Mutating a minibinder against Perkinsus olseni 60S ribosomal protein L23

Target, 60S ribosomal protein L23: MGLWQQSVVKCADNCGIFKAVIIGMPKWHHSRGRVGYAFRMAVRDKSREYRGEKLPRGIIVRTKQPIKRKDGSTIKFDENAFIAISNNKPLGNKVKGPVTYECGHSVRNMARWIF

Starting minibinder: GEDRSPYLYQIVIVILQLIKNGDAEDFEDEDWREFFRGFPKDELIILLRILEYVYKNGEDDDSEEKRRIKRLINIAREVIENQ

This is the structural model for those sequences.
């Protein structure tokens, strides 16, 4: 199952969002989800303390969609996950679990493992 | 850059499905204003035209859906006017 509009995805950061529905991804055309892409979401599940936007932007950090490398090997994750952003900056300061090298500097700085 | 009309159309389709499923009931006008403010003016104009097309060509048997789409059209116009 790849990343499409209406997919329910888990938040991997500590900003207070737990789950969201994907509304749109400007760079993703249809056959492949890509980590590192920005997208727009509708927040579905959040902590009581969450005071952010209900329709924020996010960055994909993990996908179930396989990532094929030039040497023919493939990497994929067991979940689709994102971090939330506001004003082009991450809302949280920590990412749970690994991210990939395709993510930008601000995402990689929040993660302990980069694959 | 690139033609973003297919992306903007996708956004409208998902918004309509959220409305139809009852998943947008807790969103207030200010949530939608914040959402629309996040688009460049030229893209928001295209988004508005897609909303107007859907409103005009939608089935008349779902008056609540039409009412919610009209509300979004009015909010998008307000945001465009204030940019």
């Amino acid at each position: 199952m790849g990343l499409w509009q209406q997919s329910v995805v888990k938040c991997a950061d500590n900003c207070g969002i737990f789950k969201a529905v994907i509304i749109g991804m400007p760079k993703w055309h249809h056959s492949r989800g890509r980590v590192g892409y920005a997208f727009r979401m509708a927040v579905r599940d959040k902590s009581r303390e969450y005071r952010g936007e209900k329709l924020p932007r996010g960055i994909i950090v993990r996908t179930k969609q396989p990532i094929k490398r030039k040497d023919g090997s493939t990497i994929k994750f067991d979940e689709n996950a994102f971090i939330a952003i506001s004003n082009n900056k991450p809302l949280g300061n920590k990412v749970k679990g690994p991210v990939t090298y395709e993510c930008g500097h601000s995402v990689r700085n929040m993660a302990r493992w980069i694959f | 850059g690139e033609d973003r009309s297919p992306y903007l159309y996708q956004i409208v389709i998902v918004i309509l499905q959220l409305i139809k499923n009852g998943d947008a009931e807790d969103f207030e006008d200010e949530d939608w204003r914040e959402f629309f403010r996040g688009f460049p003016k030229d893209e928001l104009i295209i988004l508005l035209r897609i909303l107007e097309y859907v409103y005009k060509n939608g089935e008349d048997d779902d008056s609540e859906e039409k009412r919610r789409i009209k509300r979004l059209i009015n909010i998008a116009r307000e945001v465009i006017e204030n940019q």

Every structure and binding outcome here came from prediction, and none was measured.

1. R4S, N21A and G38S together were predicted to be tolerated, and with no real gain the starting design remained the parent. Ser38 kept the backbone hydrogen bond that Gly38 had made to target Arg40 and added one from its hydroxyl. Binder Arg4 had only grazed target Pro26, and neither Ser4 nor either residue at position 21 made a lasting contact. Binder Phe27 lost target Ala42 and binder Phe35 lost Arg40, which may have offset the new bond.

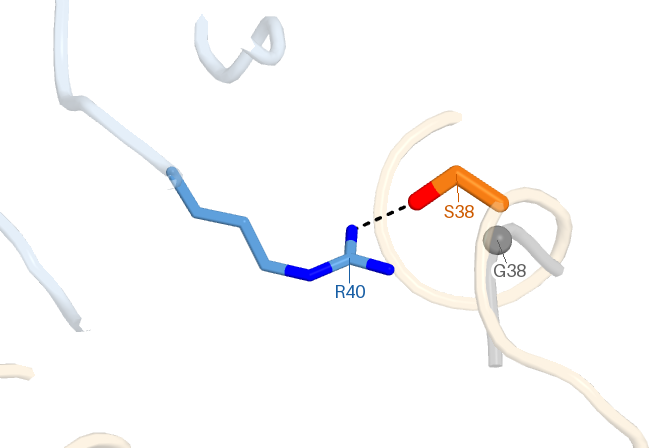
G38S beside target Arg40, with the old side chain in gray, the new one in orange and the target in blue. Each close-up shows one of several predicted models, with close polar atoms joined by dashes; the text goes by what most predictions agree on, which may be fewer bonds.

2. Q10N, V14T and G38D were predicted to be advantageous, and this candidate became the parent. Asp38 replaced glycine's backbone hydrogen bond with salt bridges to target Arg40 and Arg57. In the first helix, the shorter Asn10 only brushed target Trp4 and Gln5, while Thr14 kept valine's contacts with target Gln6 and Ile23 but left Gln5. Binder Tyr7 gained a hydrogen bond to the backbone of target Met25, and binder Leu18 settled against target Val21 and Ala42, though binder Phe39 lost Arg40. Placing an acid beside the arginines plausibly helped, but no mutation was tested alone.

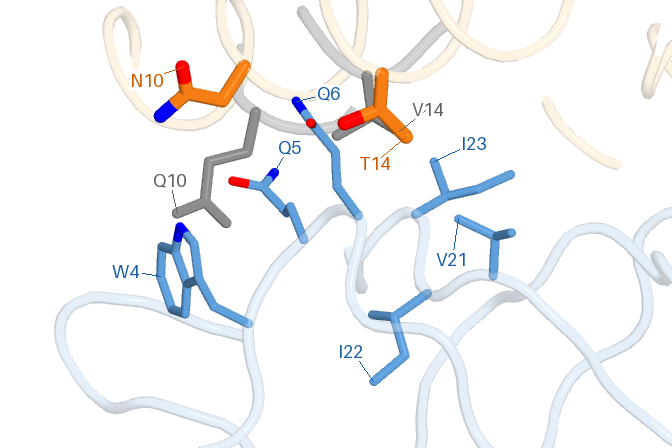
V14T and Q10N near target Trp4, Gln5, Gln6 and Ile23.

3. The combination of F35Y, D38Q and F39H was predicted to be severely damaging. The binder could no longer be placed reliably on the target, so there were no new contacts to read. In the parent, Phe35 had rested against target Ile23, Arg40 and Leu55, Asp38 had paired with the arginines, and Phe39 had no stable partner. Making the ring more polar while removing the charge may have undermined that whole patch.

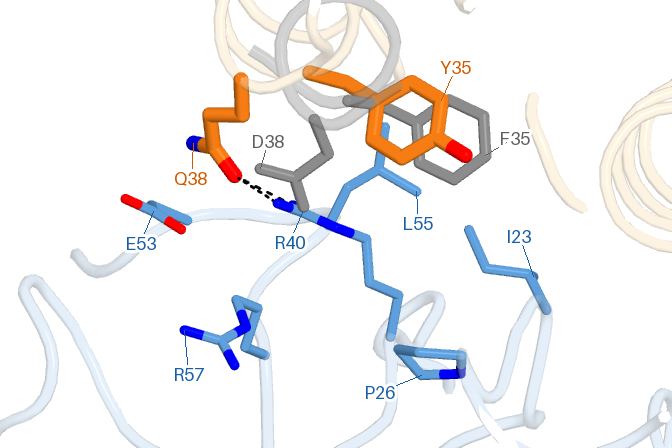
F35Y and D38Q with target Ile23, Arg40, Leu55 and Arg57.

4. R4E with E43N was predicted to be tolerated, leaving the parent in place. Binder Arg4 had lain against target Pro26 and hydrogen-bonded to the target backbone at Pro26 and Trp28. Glutamate cannot donate such bonds, but Glu4 leaned on target His29 and hydrogen-bonded to it, apparently an even trade. Binder position 43 only skimmed Pro26 either way.

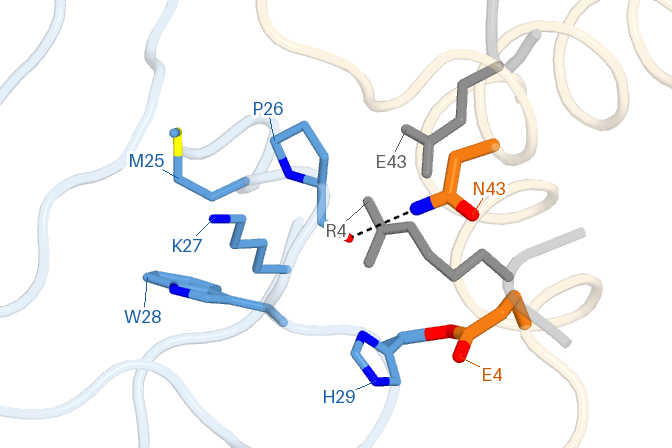
R4E and E43N by the target loop from Met25 to His29.

5. For Y7D with F35D, the prediction was severely damaging, and no dependable complex emerged. Binder Tyr7 had spread across target Trp4, Gln5, Gly24, Met25, Pro26 and Trp28, while Phe35 had covered target Ile23, Arg40 and Leu55. Aspartate is small and costly to remove from water, so it was probably a poor substitute for these rings. The damage could not be divided between the two positions.

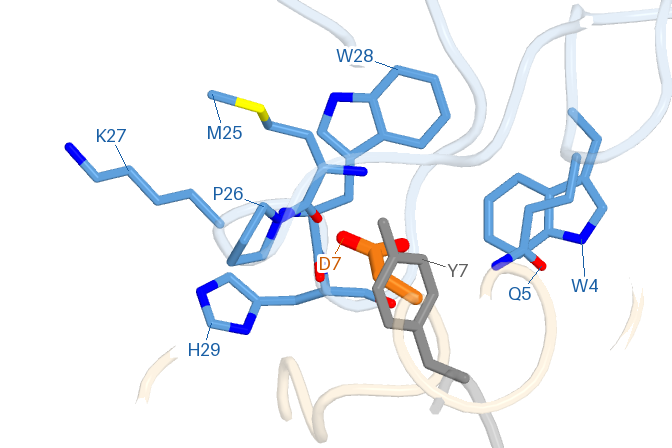
Y7D, overlaid on the parent's pose, near target Trp4, Gln5, Met25, Pro26 and Trp28.

6. F35Y plus D38E was predicted to be damaging and was dropped. Tyr35 stayed against target Ile23 and Arg40 but lost Leu55, and the longer Glu38 kept the salt bridge to Arg40 without the one to target Arg57. Binder Thr14 also came off Ile23. A new hydrogen bond from binder Glu2 to target His30 seemingly did not make up for these losses.

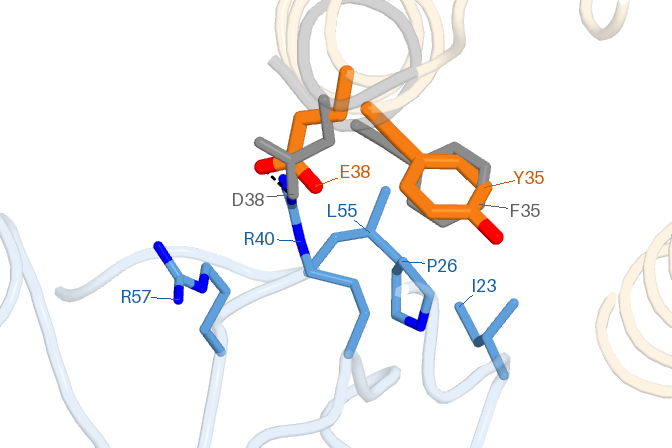
F35Y and D38E with target Ile23, Arg40, Leu55 and Arg57.

7. F39Y alone was predicted to be advantageous and was carried forward. Where Phe39 had made no lasting contact, Tyr39 lay against target Pro26, and binder Asp38 now touched that proline too. Aromatic rings sit well on proline, and tyrosine's hydroxyl suits a partly exposed edge, which may explain the gain. Elsewhere, target Leu55 exchanged binder Phe35 for binder Asp31 as a neighbor, and Asp31 lost its salt bridge to target Lys54.

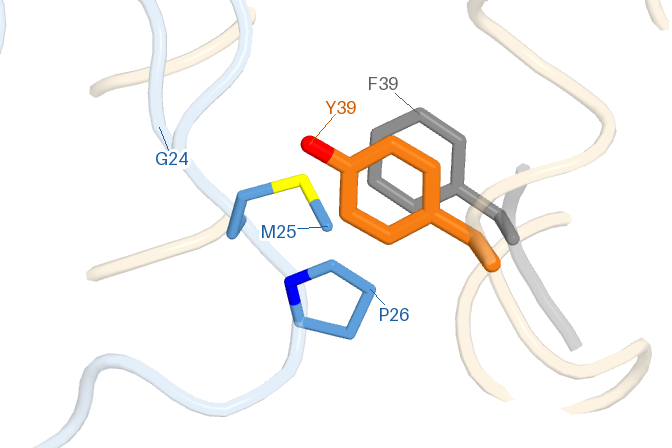
F39Y next to target Gly24, Met25 and Pro26.

8. Made by itself on the new parent, F35Y was predicted to be damaging. Tyr35 kept phenylalanine's contacts with target Ile23 and Arg40, reached target Leu55 and hydrogen-bonded to the Ile23 backbone. Binder Ile11 gained target Gln5, while binder Tyr7 lost target Trp4. These contacts did not explain the decline, although partly burying a hydroxyl may have cost more than its bond returned.

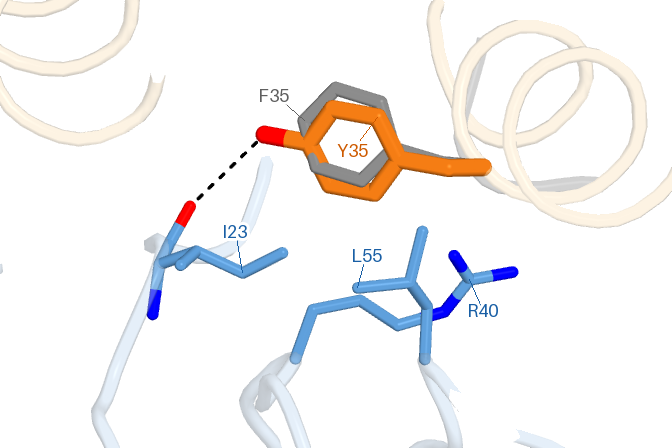
F35Y among target Ile23, Arg40 and Leu55.

9. Pairing Q17N with F35Y was predicted to be severely damaging. Asn17 hydrogen-bonded to target Gln6, whereas Gln17 had lacked a steady partner, and Tyr35 again touched target Ile23, Arg40 and Leu55. Binder Glu2 met target His29, but binder Arg4 lost its hold on target Pro26 and Trp28. Since replacing Arg4 had been tolerated in candidate 4, that loss was a weak explanation for so large a drop.

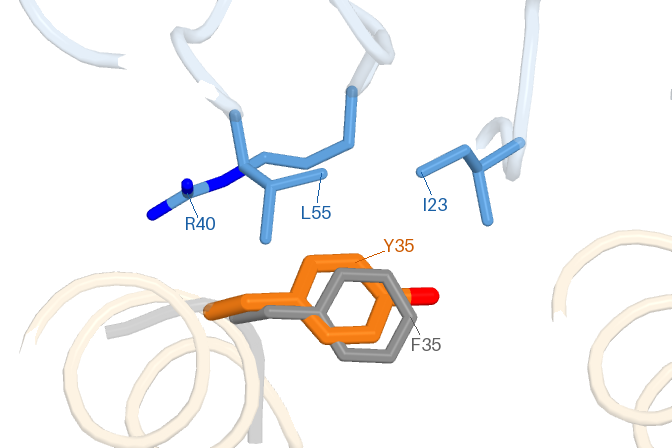
The F35Y site with target Ile23, Arg40 and Leu55.

10. F27V and P40L were predicted to be tolerated but were not kept. Binder Phe27 had spanned target Ala42, Lys54 and Leu55, and the smaller Val27 reached only Leu55. Leu40 gave up proline's faint contact with target Pro26. The even result suggested that this binder loop did not need a large ring at position 27.

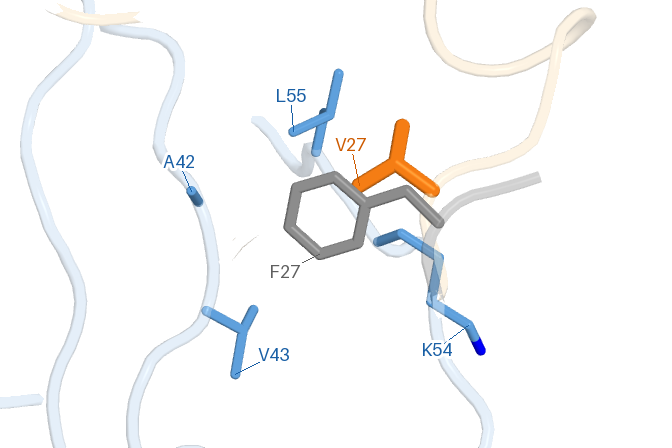
F27V near target Ala42, Val43, Lys54 and Leu55.

11. W32Y together with F35A was predicted to be severely damaging, leaving the binder without a trustworthy position on the target. Trp32 had rested on target Leu55, and Phe35 on target Ile23 and Arg40. Shrinking both probably removed too much of the second helix's hydrophobic face, though neither change was isolated.

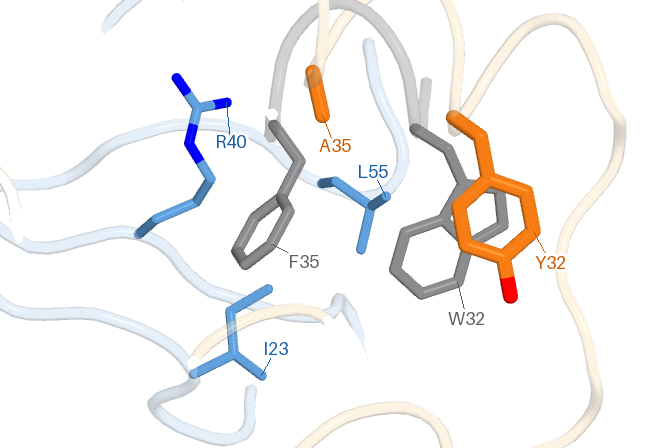
F35A and W32Y with target Ile23, Arg40 and Leu55.

12. I11T combined with F27V was predicted to be advantageous, giving a new parent. Binder Ile11 had made only glancing contact with target Gln5 and Ile23, whereas Thr11 hydrogen-bonded to Gln5. Val27 again kept just target Leu55. Because F27V had brought no gain in candidate 10, matching a hydroxyl to the polar glutamine was the likelier benefit, but I11T was never tried alone.

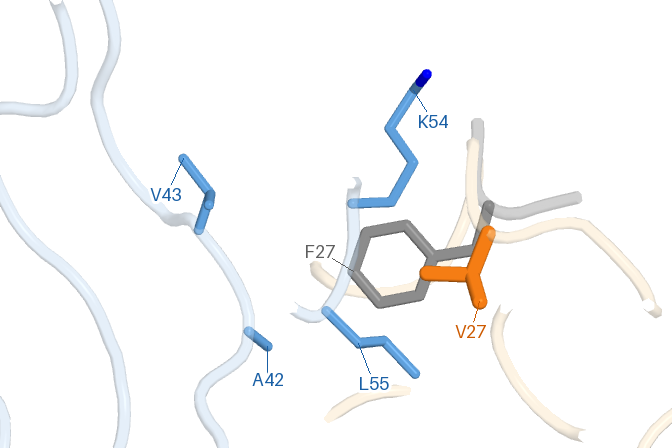
The F27V site beside target Ala42, Val43, Lys54 and Leu55.

13. E2Q, D23K and D38E were predicted to be severely damaging as a set. Binder Asp23 had formed a salt bridge with target Arg44, and Lys23 put a positive charge there instead, making repulsion a natural suspect. Gln2 also lost glutamate's hold on target His30. Glu38 formed salt bridges with target Arg40 and Arg57, but no longer fitted against target Pro26 and Arg40 as aspartate had, so it may have contributed.

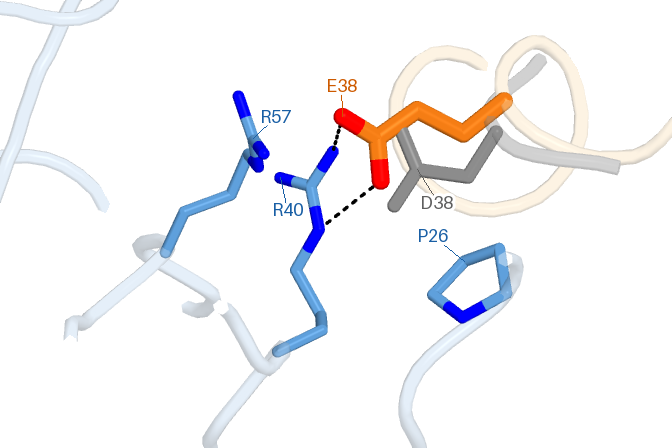
D38E with target Pro26, Arg40 and Arg57.

14. D3H, Q17N and F35Y were predicted to be tolerated, and the parent stood. Binder position 3 had no steady contact before or after. Asn17 hydrogen-bonded to target Gln6, Tyr35 added target Leu55, and binder Tyr7 reached target His29, while binder Glu2 left target His30 and binder Arg4 lost its bond to target Pro26. The contacts did not reveal why Q17N and F35Y fared so much better here than in candidate 9, but the surrounding sequence appeared to matter.

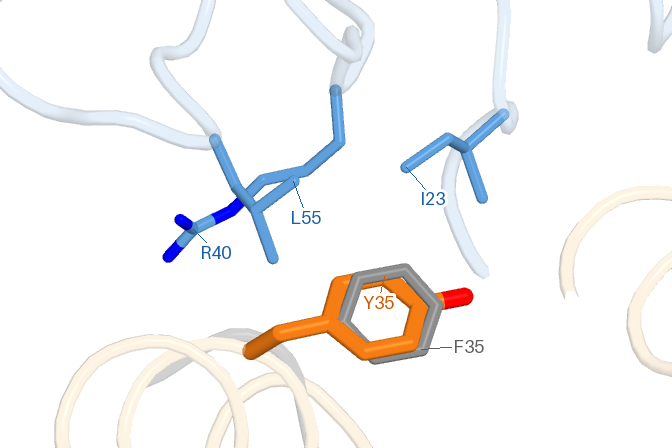
F35Y shown against target Ile23, Arg40 and Leu55.

15. The reversion Y39F was predicted to be tolerated, and the parent kept its tyrosine. Phe39 lost the contact with target Pro26 at no evident cost. Set beside candidate 7, this suggested that the tyrosine's benefit depended on context and mattered less once Thr11 and Val27 were in the binder.

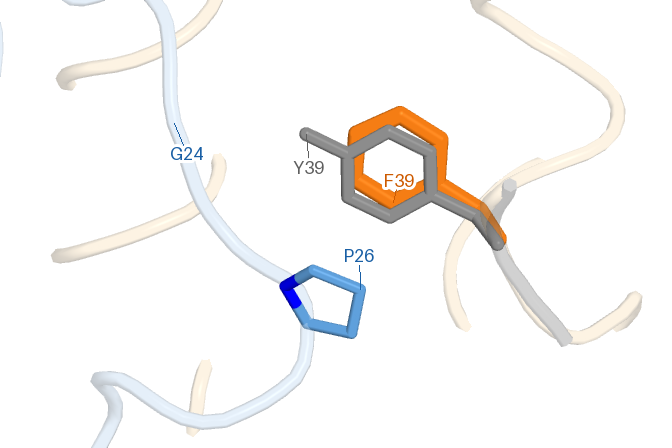
Y39F beside target Gly24 and Pro26.

16. P6M, in the binder's first helix, was predicted to be tolerated and was not adopted. Neither proline nor methionine engaged the target, which fitted the neutral result. Binder Glu2 lost its contacts with target His30, implying that these were dispensable.

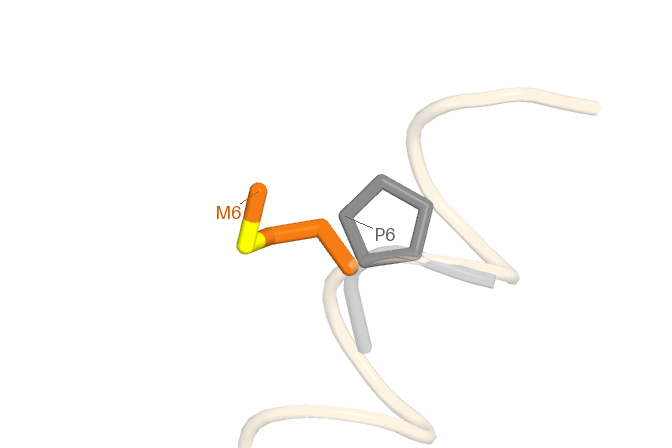
P6M, with no target residue near enough to draw.

17. With R4A, I15F and D31Q, the predicted effect was damaging. Ala4 could not make arginine's bonds to the target backbone at Pro26 and Trp28, and binder Tyr7 stopped leaning on target Met25. Phe15 sat more fully on target Ile23 than isoleucine had. Gln31 exchanged aspartate's packing against target Lys54 and Leu55 for hydrogen bonds to their backbone and contact with target Glu53, while binder Asp26 and Val27 gained contacts with Lys54. The added contacts brought no net benefit, and no single mutation could be blamed.

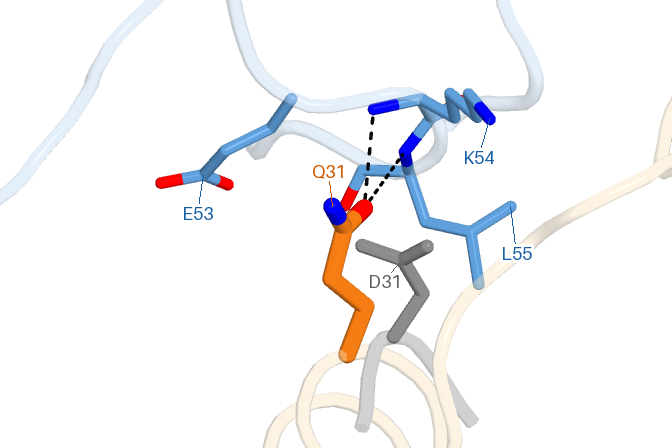
D31Q near target Glu53, Lys54 and Leu55.

18. T14W on its own was predicted to be severely damaging. Trp14 kept threonine's contacts with target Gln6 and Ile23, added target Val21 and hydrogen-bonded to the backbone of target Ile22. Binder Asn10 gained target Trp4, but binder Tyr7 lost its backbone hydrogen bond to target Gln5, and binder Glu2 left target His30. The bulky indole probably shifted the first helix at a spot where valine and threonine had fitted.

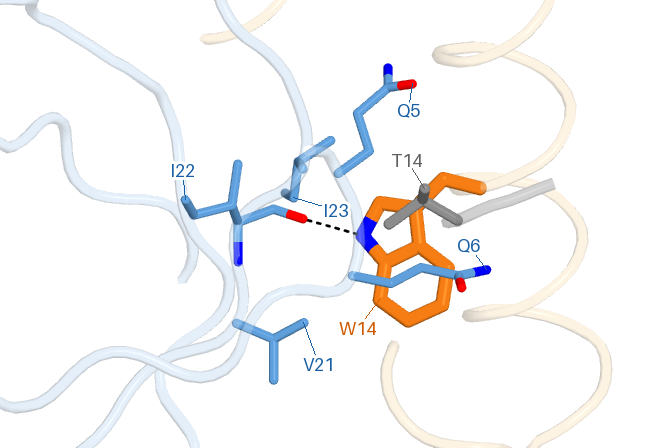
T14W with target Gln5, Gln6, Val21, Ile22 and Ile23.

The best design was candidate 12, carrying Q10N, I11T, V14T, F27V, G38D and F39Y. It was predicted to be far better than the start, with a confidently modelled interface.

Final minibinder: GEDRSPYLYNTVITILQLIKNGDAEDVEDEDWREFFRDYPKDELIILLRILEYVYKNGEDDDSEEKRRIKRLINIAREVIENQ

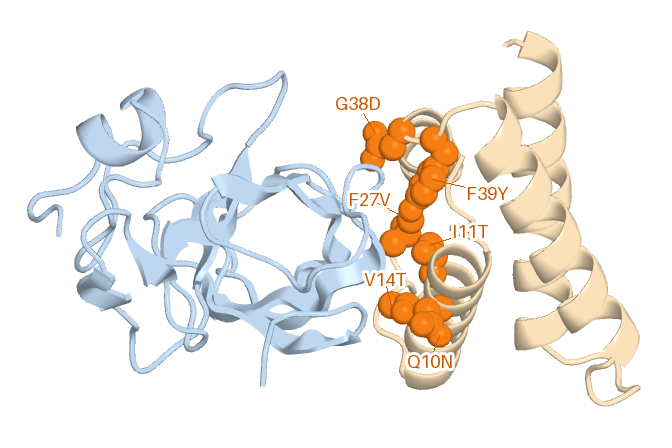
The whole final complex, with the target in pale blue, the binder in pale orange and the side chains changed from the start as orange spheres.

The predictions favored a hydrophobic center, with binder Leu18 over target Val21, Ile23 and Ala42, binder Phe35 on target Ile23 and Arg40, and binder Trp32 and Val27 on target Leu55. Along the first helix they favored an aromatic Tyr7 against target Gln5 and Met25, a small hydrogen-bonding Thr11 by Gln5, and a compact residue at position 14. Acids suited the target's arginines, with binder Asp23 facing Arg44 and binder Asp38 facing Arg40. Binder Tyr39 on target Pro26 helped in one background, and positions 4, 6 and 27 showed room for change.

The predictions argued against bulk at binder position 14 and, in most backgrounds, tyrosine at 35. On the less direct evidence of combined mutations, they also disfavored stripping the rings from positions 7 and 35, putting a positive charge at 23, and exchanging Asp38 for glutamate or glutamine.